Shaping a nanobody against a Streptomyces NPCBM/NEW2 protein

The target is an NPCBM/NEW2 domain-containing protein from Streptomyces, possibly just one domain of it.

Target sequence: MNSRSSVEIALNRQCTTFSAWAGVDGLSLFTDGAVRFSVYADGQRLWQSGALGYEDPAVAVQVSLAGRKSLRLVVEQAGPGRLPTLASWADAVISCR

Starting nanobody: QVQLVETGGGLVQAGGSLRLSCAASGNTSGITRYGWYRQAPGKQRELVAAIDIDGSITYADSVQGRFTISRDNAKNAVYLQMNSLTPEDTAVYFCNAQRRLSPSYKVRIEYWGQGTQVTVSS

Co-folded model of the target and the binder:
């Protein structure tokens, strides 16, 4: 059973790129949870991280959004357990025309 | 959707002045920051000046004291007054605007203008 959070953002075909750093906040030092980050556009998965814990370096993501109507950013637990780690998208930017 | 249009570029002698204007149109509610960037041939785009909605202003070290960013909320316009220009200021100048999508996710949306050429002759 996975804990999952997501946000969906309307793009209206007006945007070109999404970029961010995906990672687990260092304040999670005393948790052993892992998370997985995913980027979807119009229901299609464009990018997905591996399982990331607090000791893993943040992973850069950059994907094209050209022609896309919506963006969905997903963070979910990647393993057993219920407690979420402190995970976030850092420096997340959608560039639009 | 936000559209940004820069005007005011041109050719000017060293020591001269120019004032750049950026008009924002479309859904401009929620914009939290305007900025001016520049890009010289073969170089990376760099921040020149930015003004946040709370009035905080940032300048690149190379333009501090010579350039002034300002904003007219009624006109949805941002200006860059450029004084004491040198040939090193020659570049395409771009207007940038940023909107925070959601406080909870810290995702920003940014918009770029097409740019206006500034050429400073010696």
């Amino acid at each position: 059973m996975n804990s999952r959070s997501s946000v969906e953002i309307a793009l209206n075909r007006q945007c070109t790129t999404f970029s961010a750093w995906a990672g687990v906040d260092g304040l999670s030092l005393f948790t052993d949870g892992a998370v997985r980050f995913s980027v979807y556009a119009d229901g299609q998965r464009l990018w997905q991280s591996g399982a990331l814990g607090y000791e893993d370096p943040a992973v850069a993501v950059q994907v094209s959004l050209a022609g896309r109507k919506s963006l969905r950013l997903v963070v979910e637990q990647a393993g057993p357990g219920r407690l979420p780690t402190l995970a976030s998208w850092a420096d997340a930017v959608i560039s639009c025309r | 959707q936000v559209q940004l249009v820069e005007t005011g570029g041109g050719l000017v002698q060293a020591g001269g002045s120019l004032r750049l204007s950026c008009a924002a149109s479309g859904n401009t509610s929620g914009i939290t920051r305007y900025g001016w960037y520049r890009q010289a041939p073969g170089k990376q785009r760099e921040l020149v000046a930015a003004i946040d909605i709370d009035g905080s202003i940032t300048y690149a070290d190379s333009v501090q004291g010579r350039f002034t960013i300002s904003r007219d909320n009624a006109k949805n316009a941002v200006y860059l007054q450029m004084n004491s220009l040198t040939p090193e200021d020659t570049a395409v100048y771009f207007c940038n605007a940023q909107r925070r999508l959601s406080p909870s996710y810290k995702v920003r949306i940014e918009y770029w203008g097409q740019g206006t050429q500034v050429t400073v002759s010696s």

The site consists mostly of beta strands. The binder's CDR3 loop lies along target residues Ala92 to Cys96, forming backbone hydrogen bonds through its Arg108 and Glu110, and also reaches target Ser6, Val7 and Ile9. Numbering is sequential along each chain, without an antibody scheme.

Nothing here is measured in a lab: structures and outcomes alike are computed. Each mutant is built on and compared with the working design, the best so far.

Q: Binder Gln98 has no steady contact with the target. Is Q98V worth synthesizing for tighter binding?

A: Likely so, as the predicted gain is large, and this becomes the working design. Val98 makes no steady contact either. Elsewhere, binder Gln1 gains target Asn12 and binder Arg108 gains target Val93, while binder Glu110 leaves target Ser95. The contacts do not explain so large a gain; valine may favor an extended shape at the base of CDR3.

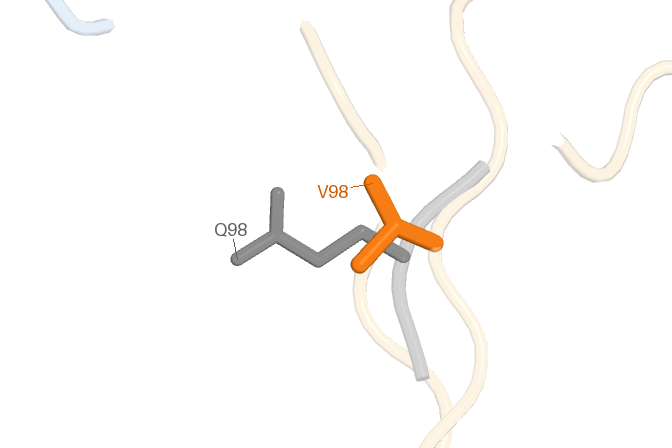
Q98V has no target residue near enough to draw; close-ups show old side chains gray, new ones orange and target residues blue. Dashes in these pictures mark polar contacts in a single prediction; a bond that most other predictions lack is treated as absent in the text.

Q: Binder Pro103 has no lasting contact, and binder Tyr105 rests on target Val7. Could P103T+Y105W give a tighter hold?

A: Yes, a tighter hold is predicted, and both edits are kept. Thr103 meets target Val7. Trp105 spreads over target Ser5, Ser6, Val7, Leu73, Val75, Ser88 and Trp89, and hydrogen bonds to the backbone of Ala87. Its larger ring plausibly fills a partly hydrophobic hollow, though the two edits are not tested apart.

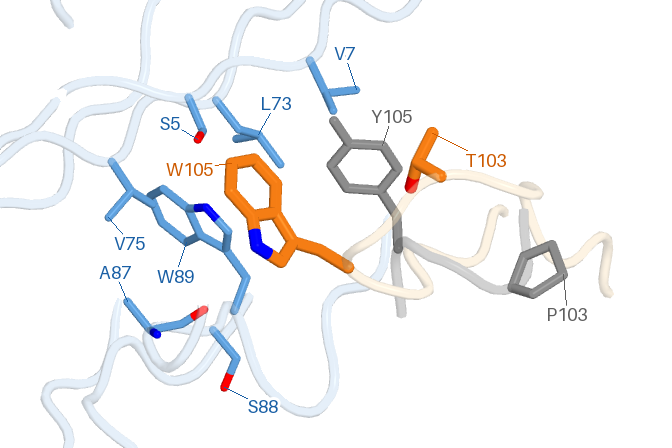
P103T+Y105W with target Val7, Leu73, Val75, Ala87 and Trp89.

Q: Binder Ser104 lacks a steady partner, while binder Val107 touches target Ile9, Ala92 and Ile94. Is S104I+V107I positive, negative or null for affinity?

A: Positive, by prediction, and both edits join the working design. Ile104 lies against target Val7, and Ile107 adds target Leu73 to valine's contacts. Binder Val2 and Tyr111 also engage target Gln14. Together the edits probably bury more nonpolar surface.

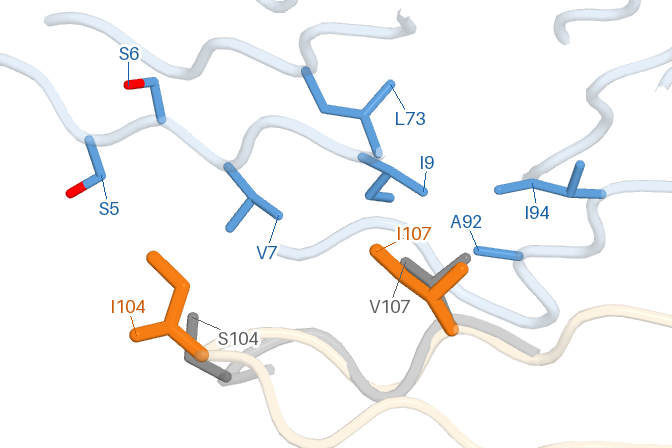
S104I+V107I with target Val7, Ile9, Leu73, Ala92 and Ile94.

Q: Binder Leu101 touches target Ile9, and binder Ile104 touches target Val7. Assume L101F+I104G is introduced. Is binding predicted to drop?

A: Yes, it is predicted to drop, so the working design stands. Phe101 reaches target Val7 as well as Ile9, but Gly104 holds nothing, and binder Ile109 loses target Cys96. Glycine's missing side chain and added flexibility may outweigh anything the ring offers.

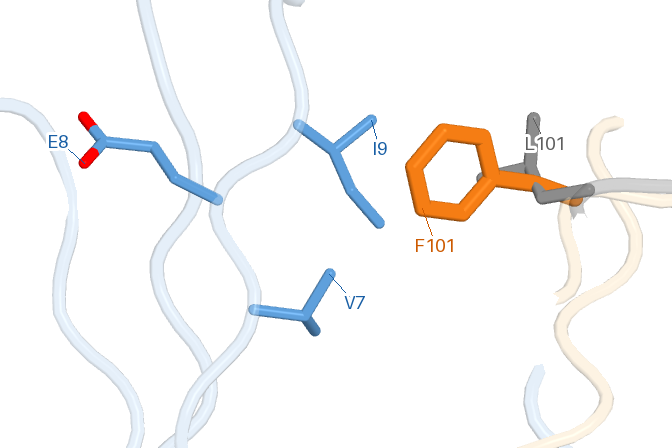
L101F with target Val7, Glu8 and Ile9.

Q: Binder Ile104 sits on target Val7, and binder Ile107 among target Ile9, Leu73, Ala92 and Ile94. What would you expect I104L+I107M to do to binding, if anything?

A: It is expected to weaken binding greatly, and is dropped. Leu104 loses target Val7, Met107 loses target Ile94, and binder Trp105 loses target Ser5 and Ser6. Both replacements are hydrophobic, so isoleucine's shape, branched close to the backbone, may matter at one or both positions.

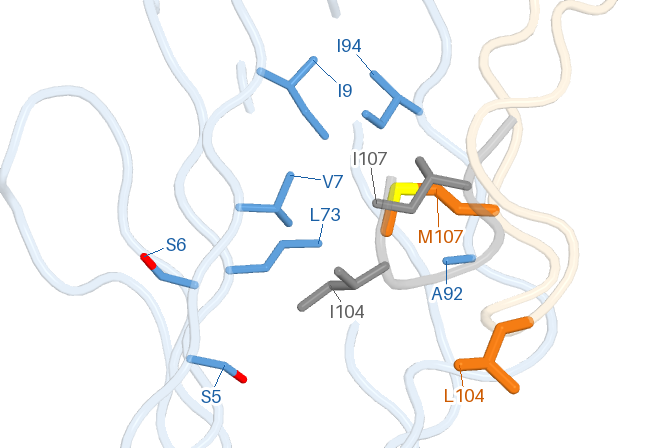
I104L+I107M with target Val7, Ile9, Leu73 and Ile94.

Q: Binder Thr103 contacts target Val7, and binder Ile107 contacts target Ile9, Leu73, Ala92 and Ile94. Is T103F+I107L worth making for tighter binding?

A: No, it is predicted to bind worse. Leu107 keeps the same partners, but binder Phe103 and Ile104 both come away from target Val7. The bulky ring may displace the loop tip, or leucine may fit the same neighbors less snugly.

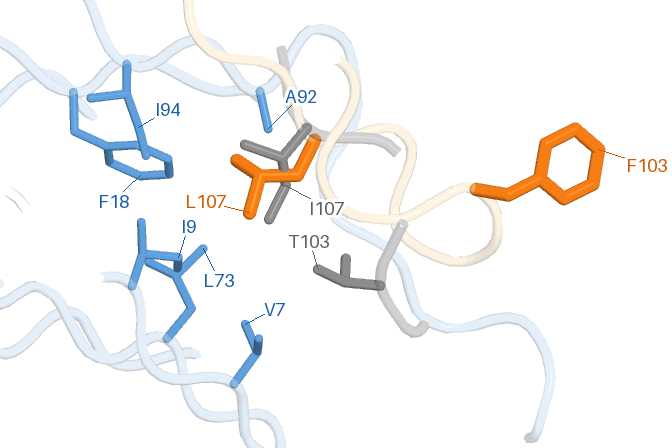
T103F+I107L with target Val7, Ile9, Phe18, Leu73 and Ile94.

Q: Binder Arg108 pairs its backbone with target Ala92 and Ile94 and leans on Val93. Could R108W tighten the hold?

A: No, the modelled hold is much looser. Trp108 keeps the backbone bonds but loses target Val93. Binder Glu110 regains target Ser95, yet binder Thr103 and Ile104 leave target Val7. Arginine's flexible stem probably lies across this strand more easily than a rigid ring.

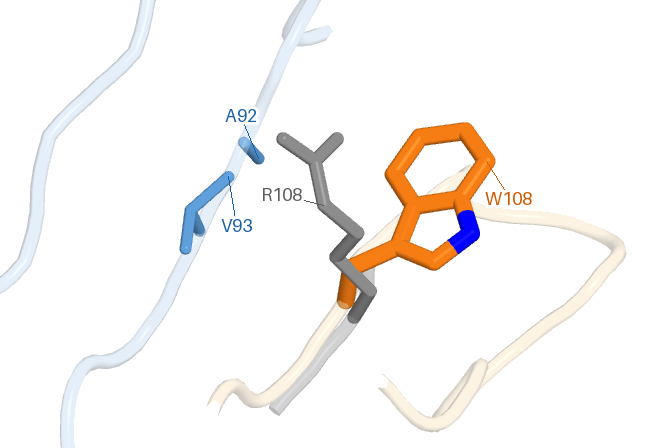
R108W with target Ala92 and Val93.

Q: Binder Ile104 meets target Val7, and binder Tyr111 lies against target Gln14 and Cys96. How would you rate I104T+Y111T for affinity: positive, negative or null?

A: Negative, as computed. Thr104 has no steady contact, and Thr111 only grazes target Cys96 and Arg97. Binder Gln1 loses target Asn12, and binder Val2 its hydrogen bond to target Gln14. Threonine branches like isoleucine, but may be too small or polar at either position.

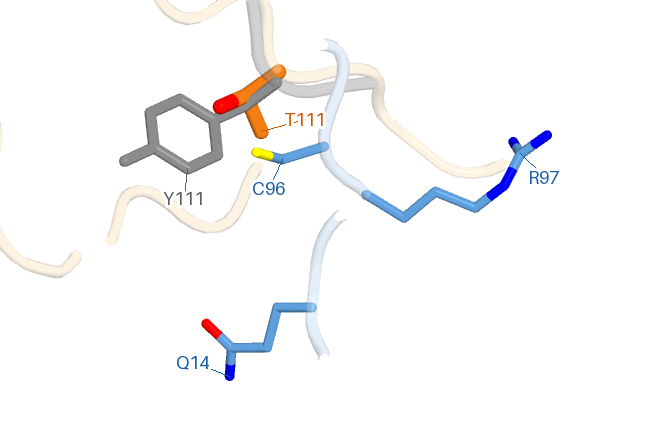
Y111T with target Gln14, Cys96 and Arg97.

Q: Binder Ile109 rests on target Ile94 and Cys96, and binder Tyr111 on target Gln14 and Cys96. With I109F+Y111Q, is binding predicted to drop?

A: Yes, a steep drop is predicted. Phe109 adds target Ile9, but Gln111 merely brushes target Cys96 and Arg97, and the binder's N-terminus loses contacts with target Asn12 and Gln14. Phenylalanine may crowd the paired strands, and glutamine lacks tyrosine's broad face.

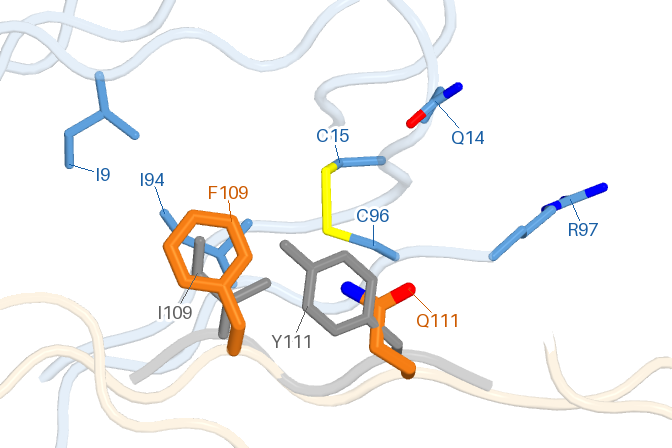
I109F+Y111Q with target Ile9, Gln14, Ile94 and Cys96.

Q: Binder Ile107 is surrounded by target Ile9, Leu73, Ala92 and Ile94. What, if anything, should I107N do to binding strength?

A: It is predicted to weaken it sharply. Asn107 hydrogen bonds to the backbone of target Trp89, Asp91 and Ala92, but gives up Ile9, Leu73 and Ile94. Because this edit comes alone, it suggests that new hydrogen bonds here do not repay the loss of hydrophobic packing.

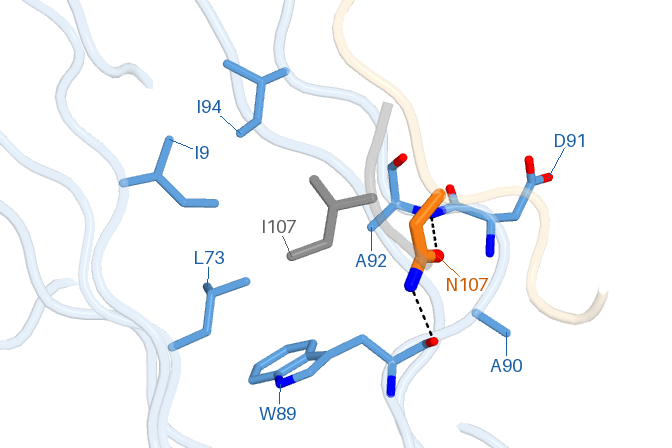
I107N with target Ile9, Leu73, Trp89, Asp91, Ala92 and Ile94.

Q: Binder Ile104 covers target Val7, and binder Ile107 spans target Ile9, Leu73, Ala92 and Ile94. Does I104S+I107Q merit synthesis if the goal is tighter binding?

A: No, its predicted binding is far worse. Ser104, the starting residue, again has no steady partner, and Gln107 retains only target Ala92. These polar side chains likely leave the target's nonpolar surface poorly covered.

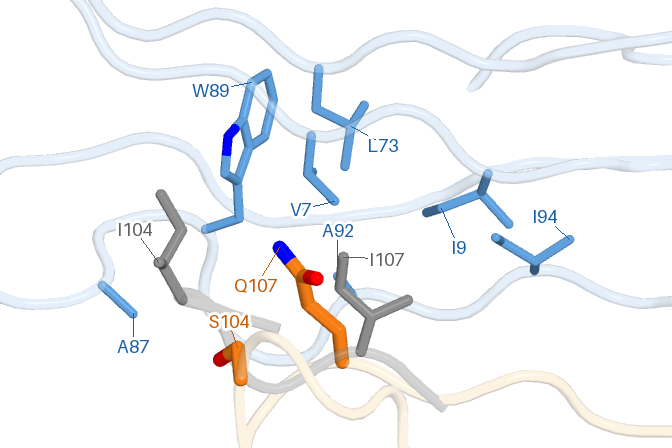
I104S+I107Q with target Val7, Ile9, Leu73, Ala92 and Ile94.

Q: Binder Trp105 covers the target patch around Val7, Leu73, Val75 and Trp89 and bonds to the Ala87 backbone. Could W105E grip more tightly?

A: No, a looser grip is expected. Glu105 touches only target Val7, which binder Thr103 and Ile104 both lose, and binder Ile107 loses target Leu73. A smaller, charged side chain probably suits this patch poorly, and the ring may also have been positioning its neighbors.

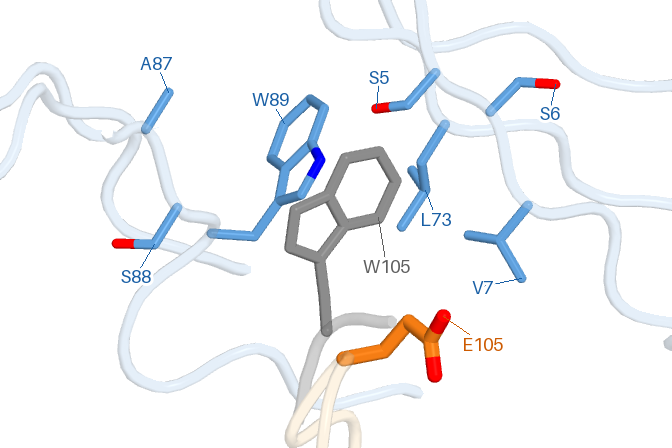
W105E with target Val7, Leu73, Ala87 and Trp89.

Q: Binder Ile109 touches target Ile94 and Cys96, and binder Tyr111 touches target Gln14 and Cys96. Is I109L+Y111V positive, negative or null for affinity?

A: Strongly negative, in the prediction. Leu109 keeps both partners, but Val111 scarcely reaches target Cys96 and Arg97, and the binder's N-terminus again sheds contacts. Tyrosine may brace this end of the interface, although a cost from leucine cannot be excluded.

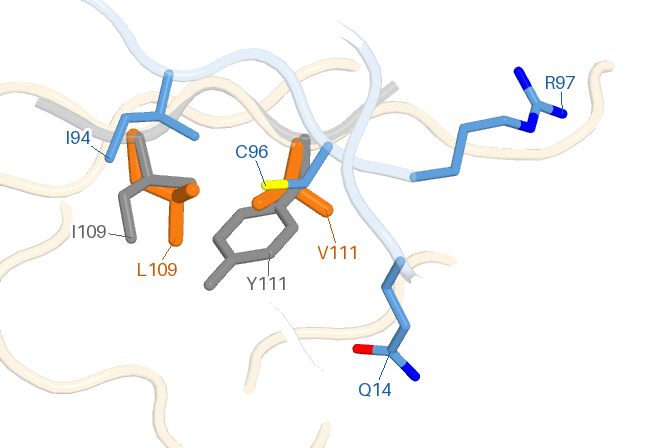
I109L+Y111V with target Gln14, Ile94, Cys96 and Arg97.

Q: Binder Glu110 pairs its backbone with target Ile94 and Cys96 and lies against Val93. Suppose E110A is made. Does predicted binding fall?

A: Yes, predicted binding falls. Ala110 preserves the backbone bonds, but both it and binder Arg108 lose target Val93. The longer glutamate probably helps cover that valine, and its charge might steady the nearby arginine.

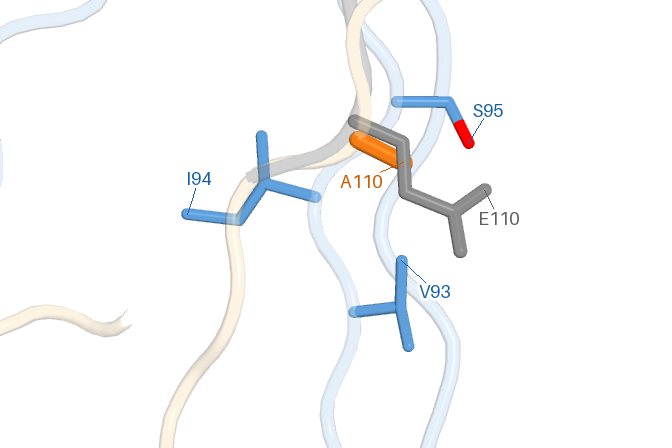
E110A with target Val93, Ile94 and Ser95.

Q: Binder Trp105 occupies the target patch between Val7 and Trp89, and binder Ile109 meets target Ile94 and Cys96. What effect on binding would you expect from W105Q+I109F?

A: Much weaker binding is predicted. Gln105 makes only glancing contact with target Trp89, while Phe109 again adds target Ile9. Glutamine can donate a hydrogen bond, as tryptophan does, but presumably cannot replace the ring's surface. Phenylalanine may share the blame.

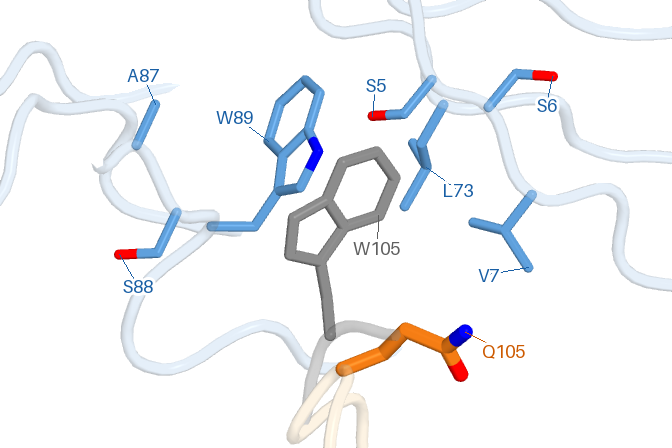
W105Q with target Val7, Leu73, Ala87 and Trp89.

Q: Binder Thr103 and Trp105 share target Val7, and the tryptophan extends to target Leu73, Val75 and Trp89. Is T103M+W105M worth synthesizing for tighter binding?

A: No, it is computed to bind far worse. Met103 finds no steady partner, Met105 keeps only target Val7, and binder Ile107 loses target Leu73. Hydrophobic character alone seems insufficient, since flexible methionines may not hold the loop tip in shape.

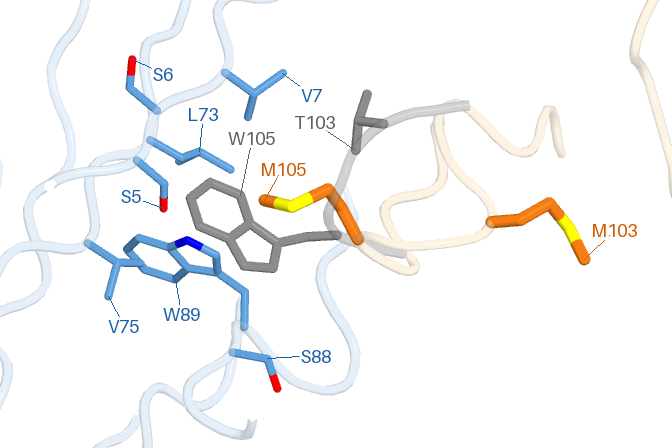
T103M+W105M with target Val7, Leu73, Val75 and Trp89.

Q: Binder Ile104 lies on target Val7, and binder Ile109 on target Ile94 and Cys96. Could I104F+I109F give a firmer hold?

A: No, the predicted hold is far looser. Both rings gain target Ile9, but Phe109 loses target Cys96, and binder Val2 and Tyr111 let go of target Gln14. Two large rings converging on one residue may push the binder out of alignment.

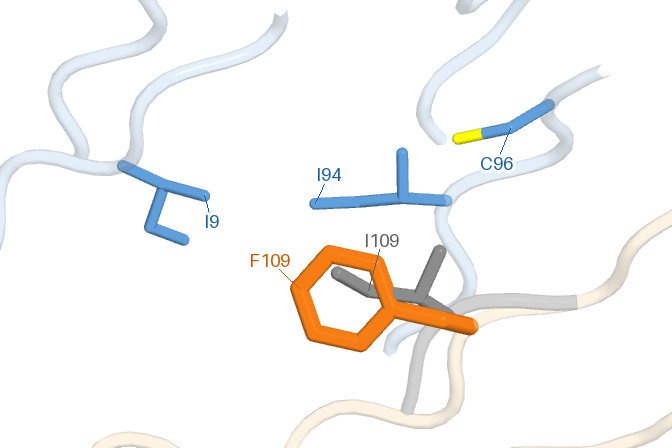
I109F with target Ile9, Ile94 and Cys96.

Q: Binder Ile104 contacts target Val7, while binder Arg108 contacts target Val93 and bonds to Ala92 and Ile94. Would you rate I104L+R108Y positive, negative or null for affinity?

A: The prediction is negative. Leu104 only skims target Ser5 and Val7, and Tyr108 keeps the backbone bonds but loses target Val93. This echoes the earlier leucine at 104 and aromatic ring at 108, so either may fit poorly.

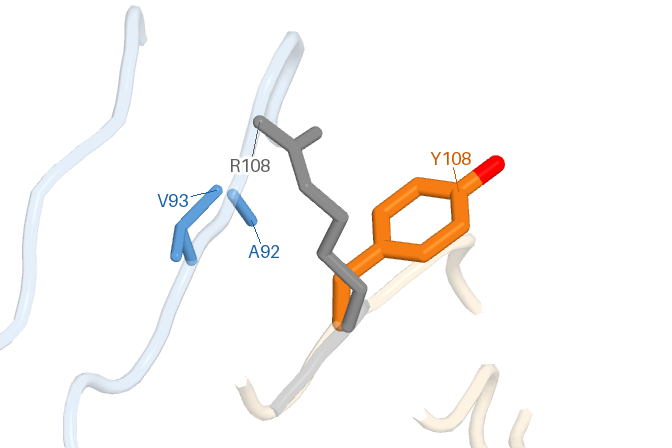
R108Y with target Ala92 and Val93.

The best design overall carries Q98V+P103T+S104I+Y105W+V107I. It is predicted to bind far better than the start, and its interface is modelled with confidence.

Final sequence: QVQLVETGGGLVQAGGSLRLSCAASGNTSGITRYGWYRQAPGKQRELVAAIDIDGSITYADSVQGRFTISRDNAKNAVYLQMNSLTPEDTAVYFCNAVRRLSTIWKIRIEYWGQGTQVTVSS

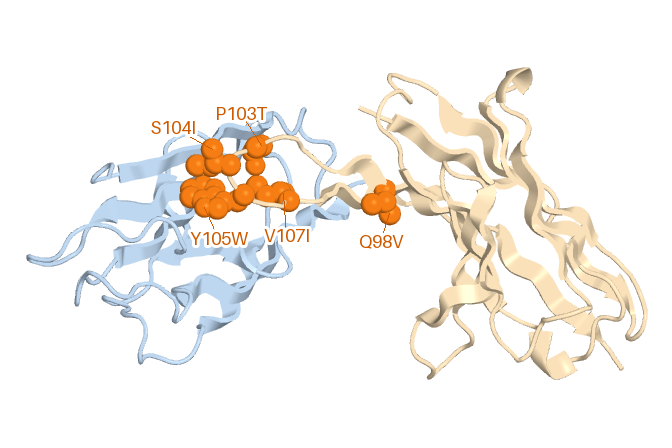
The final complex, with the target pale blue, the binder pale orange and side chains that differ from the start as orange spheres.

The predictions favor a CDR3 that pairs with the target's Ala92 to Cys96 stretch through the backbone of binder Arg108 and Glu110, continued by framework Trp112. The long side chains at 108 and 110 also cover target Val93; tryptophan at 108 or alanine at 110 keeps the pairing and still fares worse. Valine is favored over glutamine at binder position 98, apparently for an indirect reason.

The clearest hydrophobic anchors are binder Trp105, a broad ring against target Val7, Leu73, Val75 and Trp89, and binder Ile107, a branched chain among target Ile9, Leu73, Ala92 and Ile94. Evidence from paired edits alone also supports binder Thr103 and Ile104 on target Val7, binder Ile109 on target Ile94 and Cys96, and binder Tyr111 on target Gln14 and Cys96.

The predictions argue against polar or charged replacements at 105 and 107 and, less directly, against smaller residues at 111 or phenylalanine at 109. Extra bulk or a new hydrogen bond is not favored when it costs the packing already in place.